Interviewer: One leucine stands out on this DNA-packaging protein, exposed on a helix where our 94-residue minibinder lies across it.

The target sequence is: MLNVNDDLEEIKISMKIDTDDDDVDVKRAFNTAVASMKGAIGRDKPSFYTQNDEINDLLNTAAIMLADHFYKTRSATIESGNVNGTLREYDLGYTSLLLLLKAEYKVFEEGVSDGA

The starting binder is: SKKKKSRSDEAVEIIIELIRQIIELLEQSEELKPILARLFKKRMREIRRYTDNEEAREKAREVIQEMDEDPDEATRAAGEFLEFILELLEEESN

Computed backbone of the complex, before any changes:
């Protein structure tokens, strides 16, 4: 997965941030997003998060979506979370991706590698 | 025949459910389409490995090839496979 210490510029590009003024807030938002996402998907198989494949690409996408949400909730009425349909669409997009990742995690944990 | 006793059959059923989830997300997101197409092909290769059914293996191979030749058709190709495999499983249960 993207690493906030090594990949900050890539994370900022993905979040469409072109300043260095908010680096502390960007790192905080991304760290919070990764922690929240792993809590929702599952933590018992940490190797799920270190694969260099399509799952890793989806995990990075989900982390960026959630980090962007956390970063932007510092401002205005969008921070209240229930103001308009744009925020609802963001939540639905993340939720659909999260559901796929949860299903993939369950298969990773039990279904694919259970040669036992 | 040997229904539901095989680990290969259980693995195939689990992978089919993943395929449903992938197709649903493919229909919702143009941005994720290249990544989801690659993931779908990976799951198709797993179906080919686990299934006892030669028609399913051949169809999976054909769908992978179609997606490689025309990536913009990934959603349609994935849907065609899902319809094929569900019909095939229904026929086996009769």

What surrounds that leucine?

Designer: That is target L100. Binder helix 1 runs past it toward target V107, while helix 2 covers target L58 and the acidic D53, E54 and D57. All structures and binding effects here are computed, not measured. Each candidate is compared with the baseline, the best design so far.

Interviewer: Rate the binder mutations R43F/E46D: predicted to help, hurt or be neutral?

Designer: They hurt badly. R43 forms a salt bridge with target E104, which phenylalanine cannot, while E46 has no stable contact. The candidate has no reliable pose, so its new contacts are unknown.

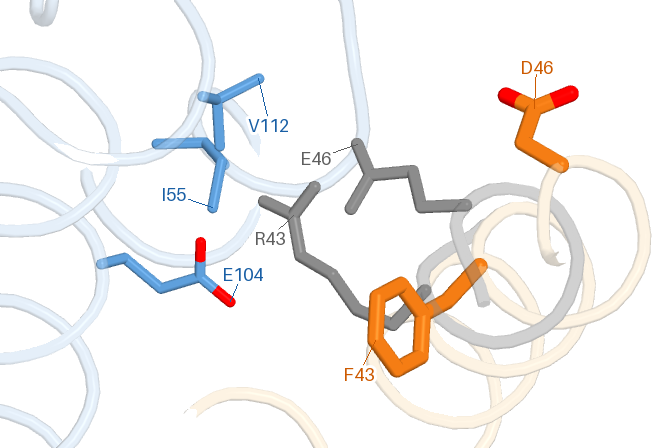
R43F/E46D overlaid on the baseline pose near target I55, E104 and V112, with old side chains gray, new ones orange and target residues blue. Only one of the repeated predictions is pictured each time, with dashes for its possible hydrogen bonds; the discussion ignores those that don't recur across predictions.

Interviewer: Would the prediction prefer R7N/I22W/I35H over the baseline?

Designer: No, the baseline is far ahead. R7 pairs with target D114, I22 touches L100, and I35 rests on E54, D57 and L58. Lost charge or ill-fitting rings could be responsible, but the placement is uncertain.

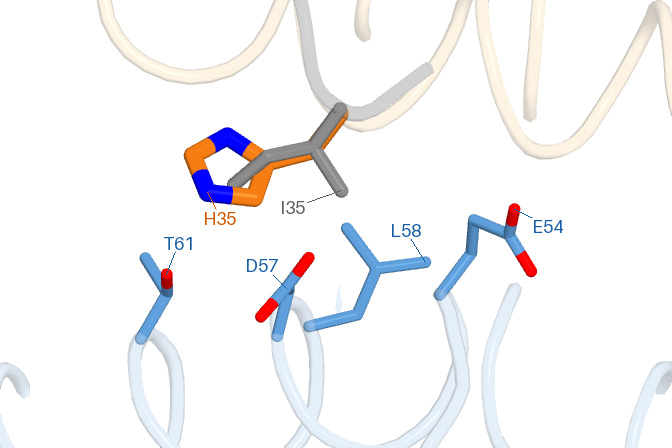
I35H beside target E54, D57, L58 and T61.

Interviewer: Is Q21V/L32E/Y50M neutral for predicted binding?

Designer: No, it is very detrimental, with no dependable pose. Q21 meets target L100 and Y50 grazes V112. L32 covers target L58 and T61, where burying a glutamate's charge could be costly.

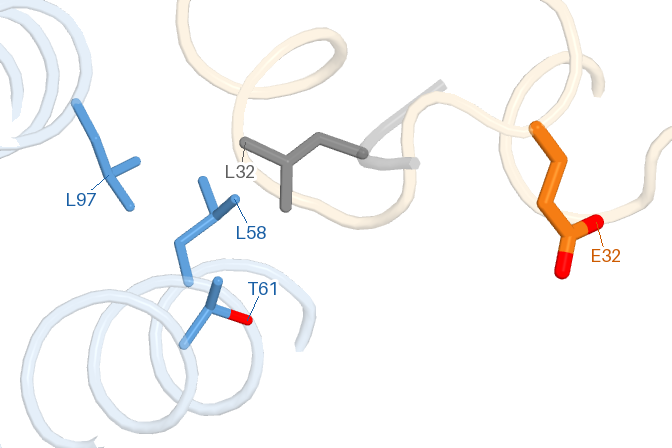
L32E overlaid on the baseline pose near target L58, T61 and L97.

Interviewer: Is I14V/L18E/L32I a stronger or weaker predicted binder?

Designer: Weaker. I14 and L18 share target V107, and L18 also reaches A103 and E104. Glutamate there might repel E104, though the pose is unresolved and the other two mutations also reshape nonpolar contacts.

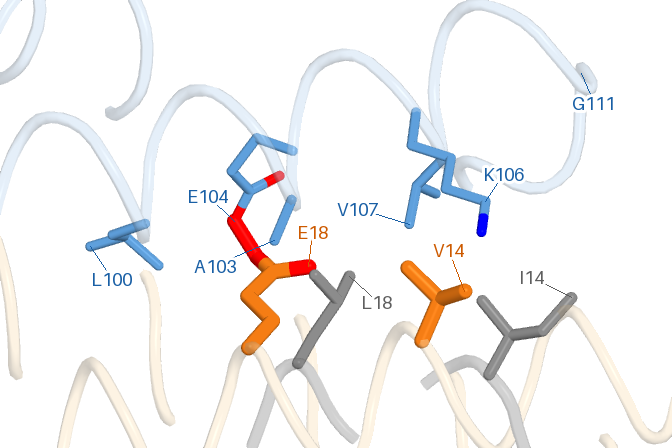
L18E and I14V near target A103, E104 and V107.

Interviewer: Classify predicted binding with L25V/L36S/R43E: increased, decreased or unchanged?

Designer: Sharply decreased, without a settled pose. Both leucines shrink: L25 from against target S96, L97 and L100, and L36 from against L58. R43E also puts an acid where the partner of target E104 was.

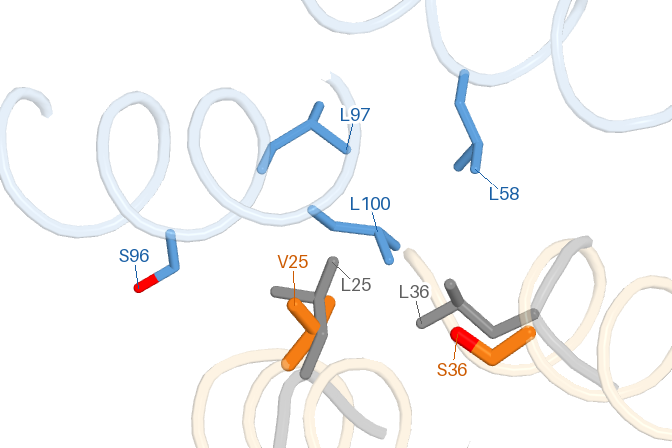
L25V and L36S overlaid on the baseline pose near target L58, S96, L97 and L100.

Interviewer: Does R7T/L32Y help or hurt in the prediction?

Designer: It hurts. Threonine cannot keep the salt bridge to target D114, and tyrosine may be too bulky against L58 and T61. No trustworthy pose confirms either explanation.

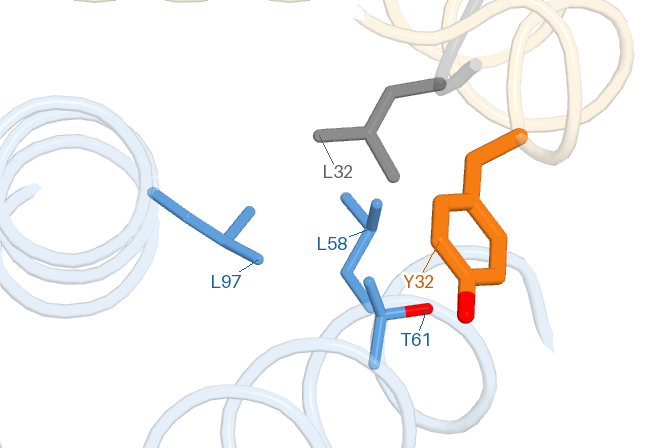
L32Y beside target L58, T61 and L97.

Interviewer: Would I35V/R38L be expected to engage the target better?

Designer: No, the baseline does better. R38 bridges to target E54 and D57, and leucine offers those acids no charge. Valine also shortens the side chain facing target L58. How the candidate docks is unclear.

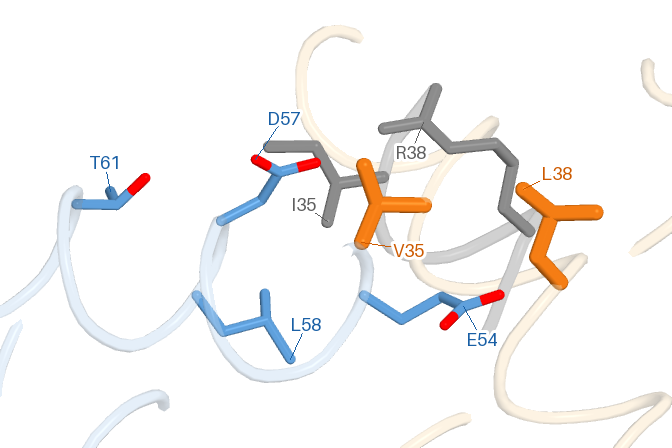
I35V and R38L near target E54, D57 and L58.

Interviewer: Is I14H/R38I a neutral change in the model?

Designer: No, it is detrimental, and again the pose is doubtful. The same salt bridges become impossible, and a polar ring replaces the isoleucine against target V107.

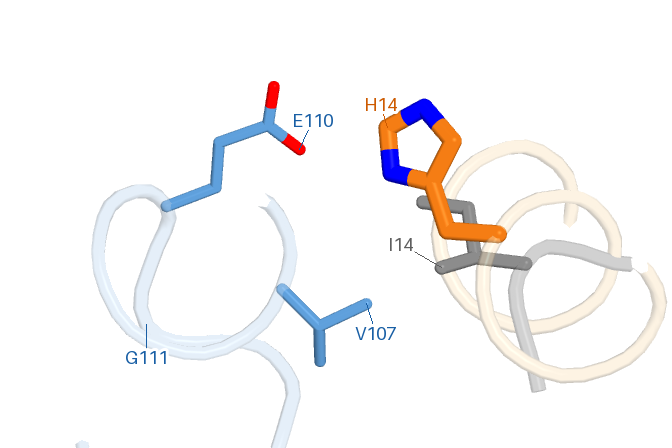
I14H near target V107, E110 and G111.

Interviewer: Is R7K/L36K predicted to be stronger or weaker?

Designer: Much weaker. Lysine preserves the charge that R7 offers target D114, so I suspect L36K, which replaces a nonpolar contact with L58. With paired mutations and no firm pose, that is only an inference.

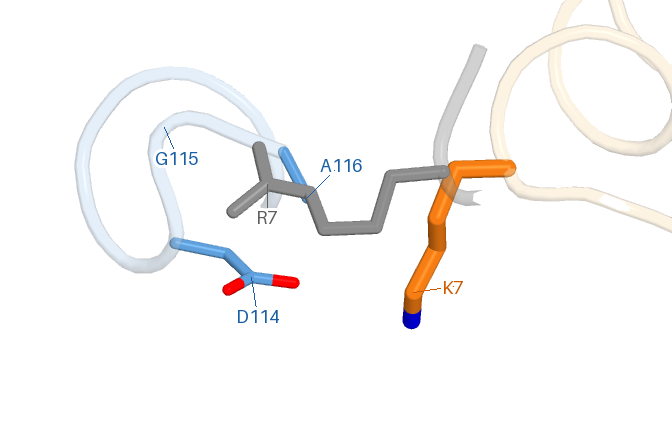
R7K near target D114, G115 and A116.

Interviewer: Does E10K/L18A/S29L increase or decrease predicted binding?

Designer: It increases it greatly, and this becomes the baseline. A18 keeps target A103 but gives up E104 and V107. K10 and L29, at positions previously without stable contacts, brush target E110 and G93 respectively. Binder I14 gains E110, and binder E46 gains V112. Alanine may let the helix settle closer, and lysine may suit the acidic neighbor, but their contributions cannot be separated.

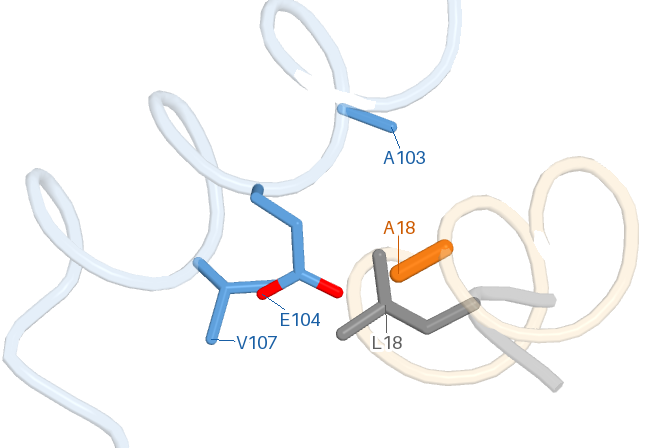
L18A facing target A103, E104 and V107.

Interviewer: How would you rate the predicted effect of I15A/A18V/Q21Y?

Designer: It hurts greatly. V18 adds target L100 and E104, and Y21 adds A103. However, A15 loses target V112, binder I14 loses K106, and binder E46 loses V112 and S113. Added bulk midway along the helix may disturb those neighboring contacts.

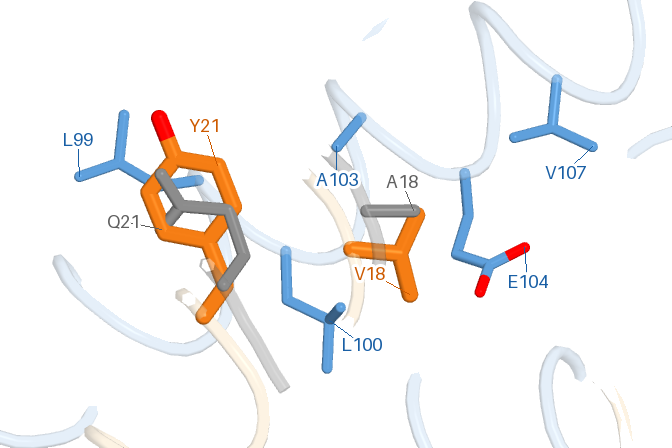
Q21Y and A18V near target L99, L100, A103 and E104.

Interviewer: Would the model favor I14V/Q21A?

Designer: No, it strongly favors the baseline. V14 still touches target K106, V107 and E110, while A21 keeps L100 but loses L99. Shorter side chains may pack less snugly, though so small a contact change hardly explains the drop.

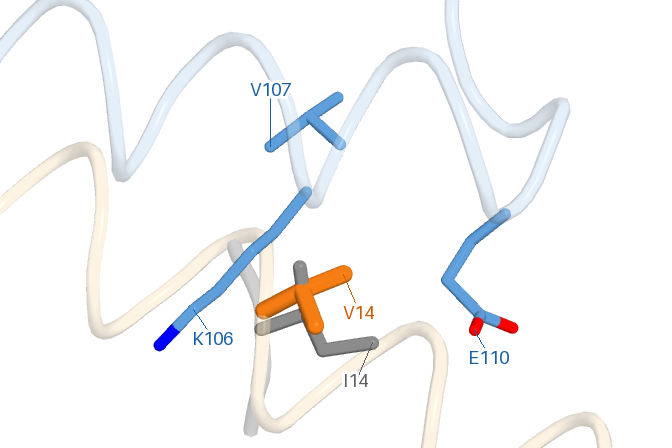
I14V against target K106, V107 and E110.

Interviewer: Is A11I/I35T neutral as far as predicted binding goes?

Designer: No, it is beneficial, and both mutations join the baseline. T35 still packs against target E54 and L58, and now hydrogen-bonds to D57, which suits this partly polar spot. I11 lightly touches target E110 as well as V112. Binder R7 gains a salt bridge and a backbone hydrogen bond with E110, and R38 bridges to D57, although L36 eases off target L58. Neither mutation can take sole credit.

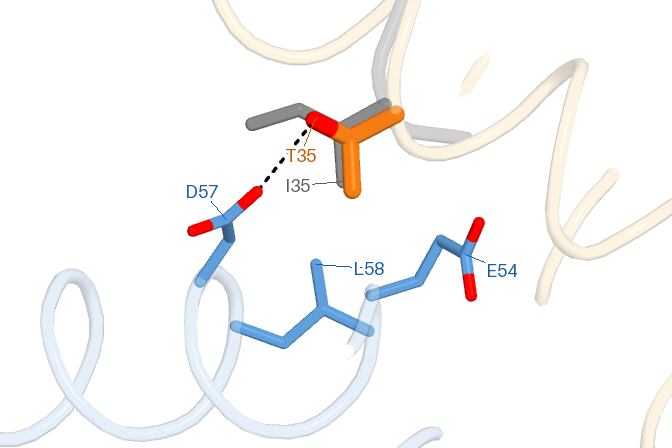
I35T beside target E54, D57 and L58.

Interviewer: Should we expect L25N/K59R to bind more strongly or more weakly?

Designer: Far more weakly. N25 leaves target L97 and L100, touching L92 and S96 instead. Helix 1 shifts, with I14 losing target V107 and E110, and Q21 losing L100. Binder position 59, in helix 3, has no stable contact either way, so losing the nonpolar leucine is the likelier cause.

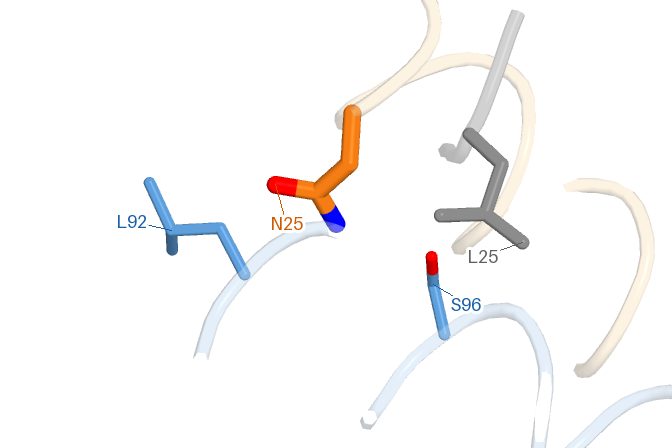
L25N near target L92 and S96, with the old binder overlaid on the new pose.

Interviewer: Classify the computed effect of I11K/Q21M/L39T on binding.

Designer: Greatly decreased, with no credible pose. I11 only skims the target, but Q21 lies on target L99 and L100, and L39 on E54, I55 and E104. Threonine may be too short to fill that last space.

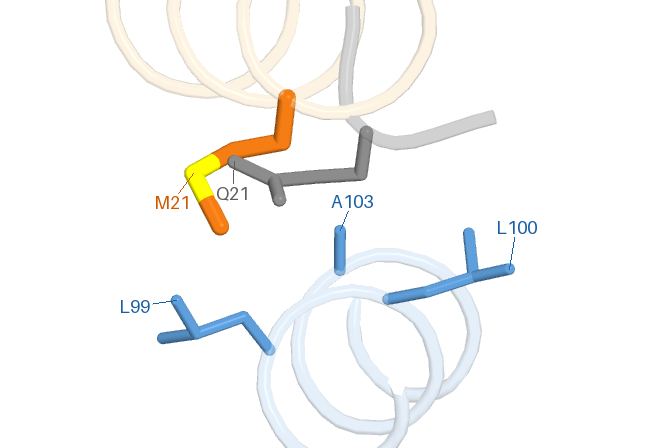
Q21M overlaid on the baseline pose near target L99, L100 and A103.

Interviewer: Is Q21I/L32F predicted to help, hurt or do nothing?

Designer: It hurts considerably, and the docking is uncertain. Both new side chains are hydrophobic and replace residues facing target leucines, L99 and L100 for position 21 and L58 for position 32. Shape may matter more than greasiness here.

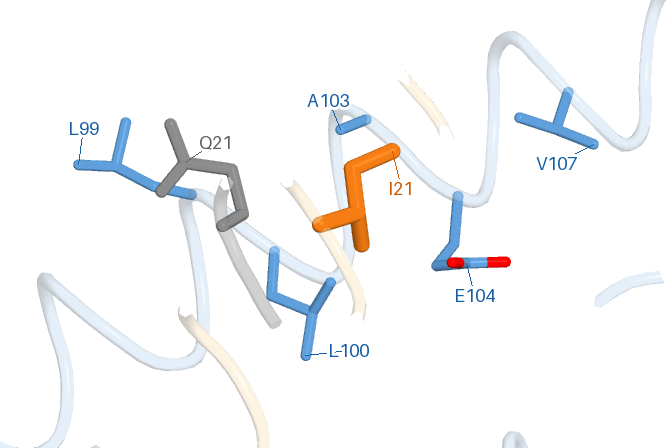
Q21I overlaid on the baseline pose near target L99, L100 and A103.

Interviewer: Would A18I/I22W be preferred in the prediction?

Designer: No, the baseline wins by a wide margin. I18 extends beyond target A103 to L100, E104 and V107, but W22 only grazes L100, where isoleucine packed, and binder I14 loses E110. The larger side chains may hold the helix out of position.

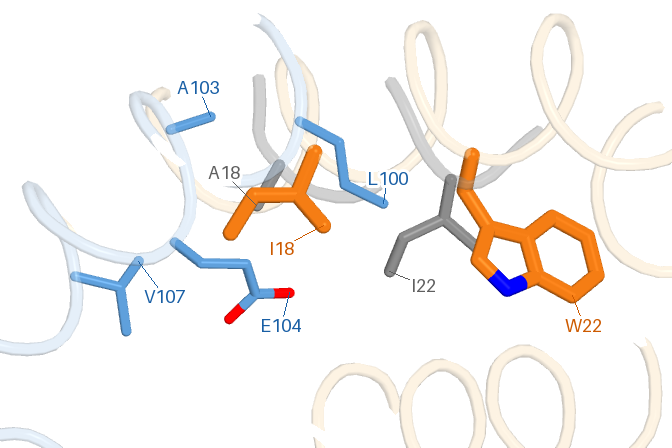
A18I and I22W near target L100, A103, E104 and V107.

Interviewer: Is L32V/L36N/R43N expected to be neutral?

Designer: No, it is strongly detrimental and leaves the pose undetermined. R43 now bridges to target E104, packs against V107 and hydrogen-bonds to S113, a reach asparagine lacks. L32V shortens the cover over target L58 and T61, while L36N makes a light contact with L58 and L100 polar.

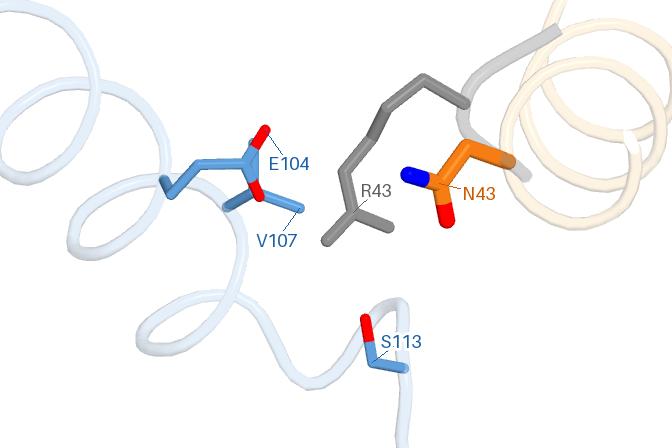
R43N overlaid on the baseline pose near target E104, V107 and S113.

Interviewer: Which design comes out best overall?

Designer: The one carrying E10K/A11I/L18A/S29L/I35T. Its predicted binding is far better than the starting design's, and its interface is modelled with confidence.

Its sequence is: SKKKKSRSDKIVEIIIEAIRQIIELLEQLEELKPTLARLFKKRMREIRRYTDNEEAREKAREVIQEMDEDPDEATRAAGEFLEFILELLEEESN

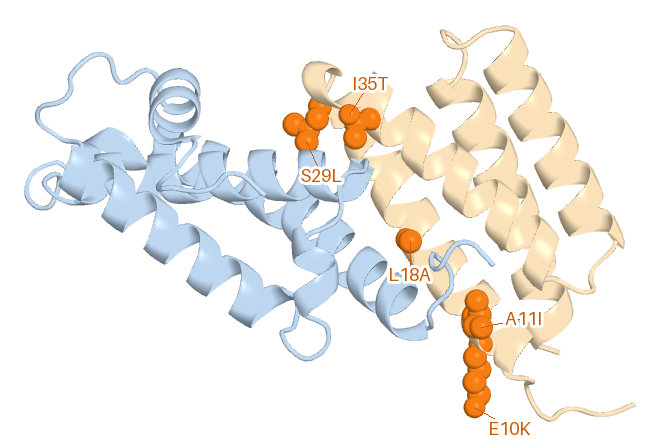
The final complex, with the target pale blue, the binder pale orange and side chains that differ from the start as orange spheres.

Interviewer: What does this target want from a binder?

Designer: The predictions favor a close-fitting nonpolar center with charged partners around it. On binder helix 1, that means I14 against target V107, a small alanine at 18 facing A103, and Q21, I22 and L25 around L100. On helix 2, L32 covers target L58, L39 meets I55, and T35 combines packing with a hydrogen bond to D57.

The target's acids are matched by positive binder side chains: R7 for E110, R38 and K42 for the D53, E54 and D57 cluster, and R43 for E104.

The predictions argue against extra bulk at binder positions 18 and 22, polar or charged replacements for L25, L32 and L36, and removing the arginines at 38 and 43. Every candidate that changes Q21 or L32 also loses ground. Since all these mutations come in combinations, each preference for a single position remains an inference.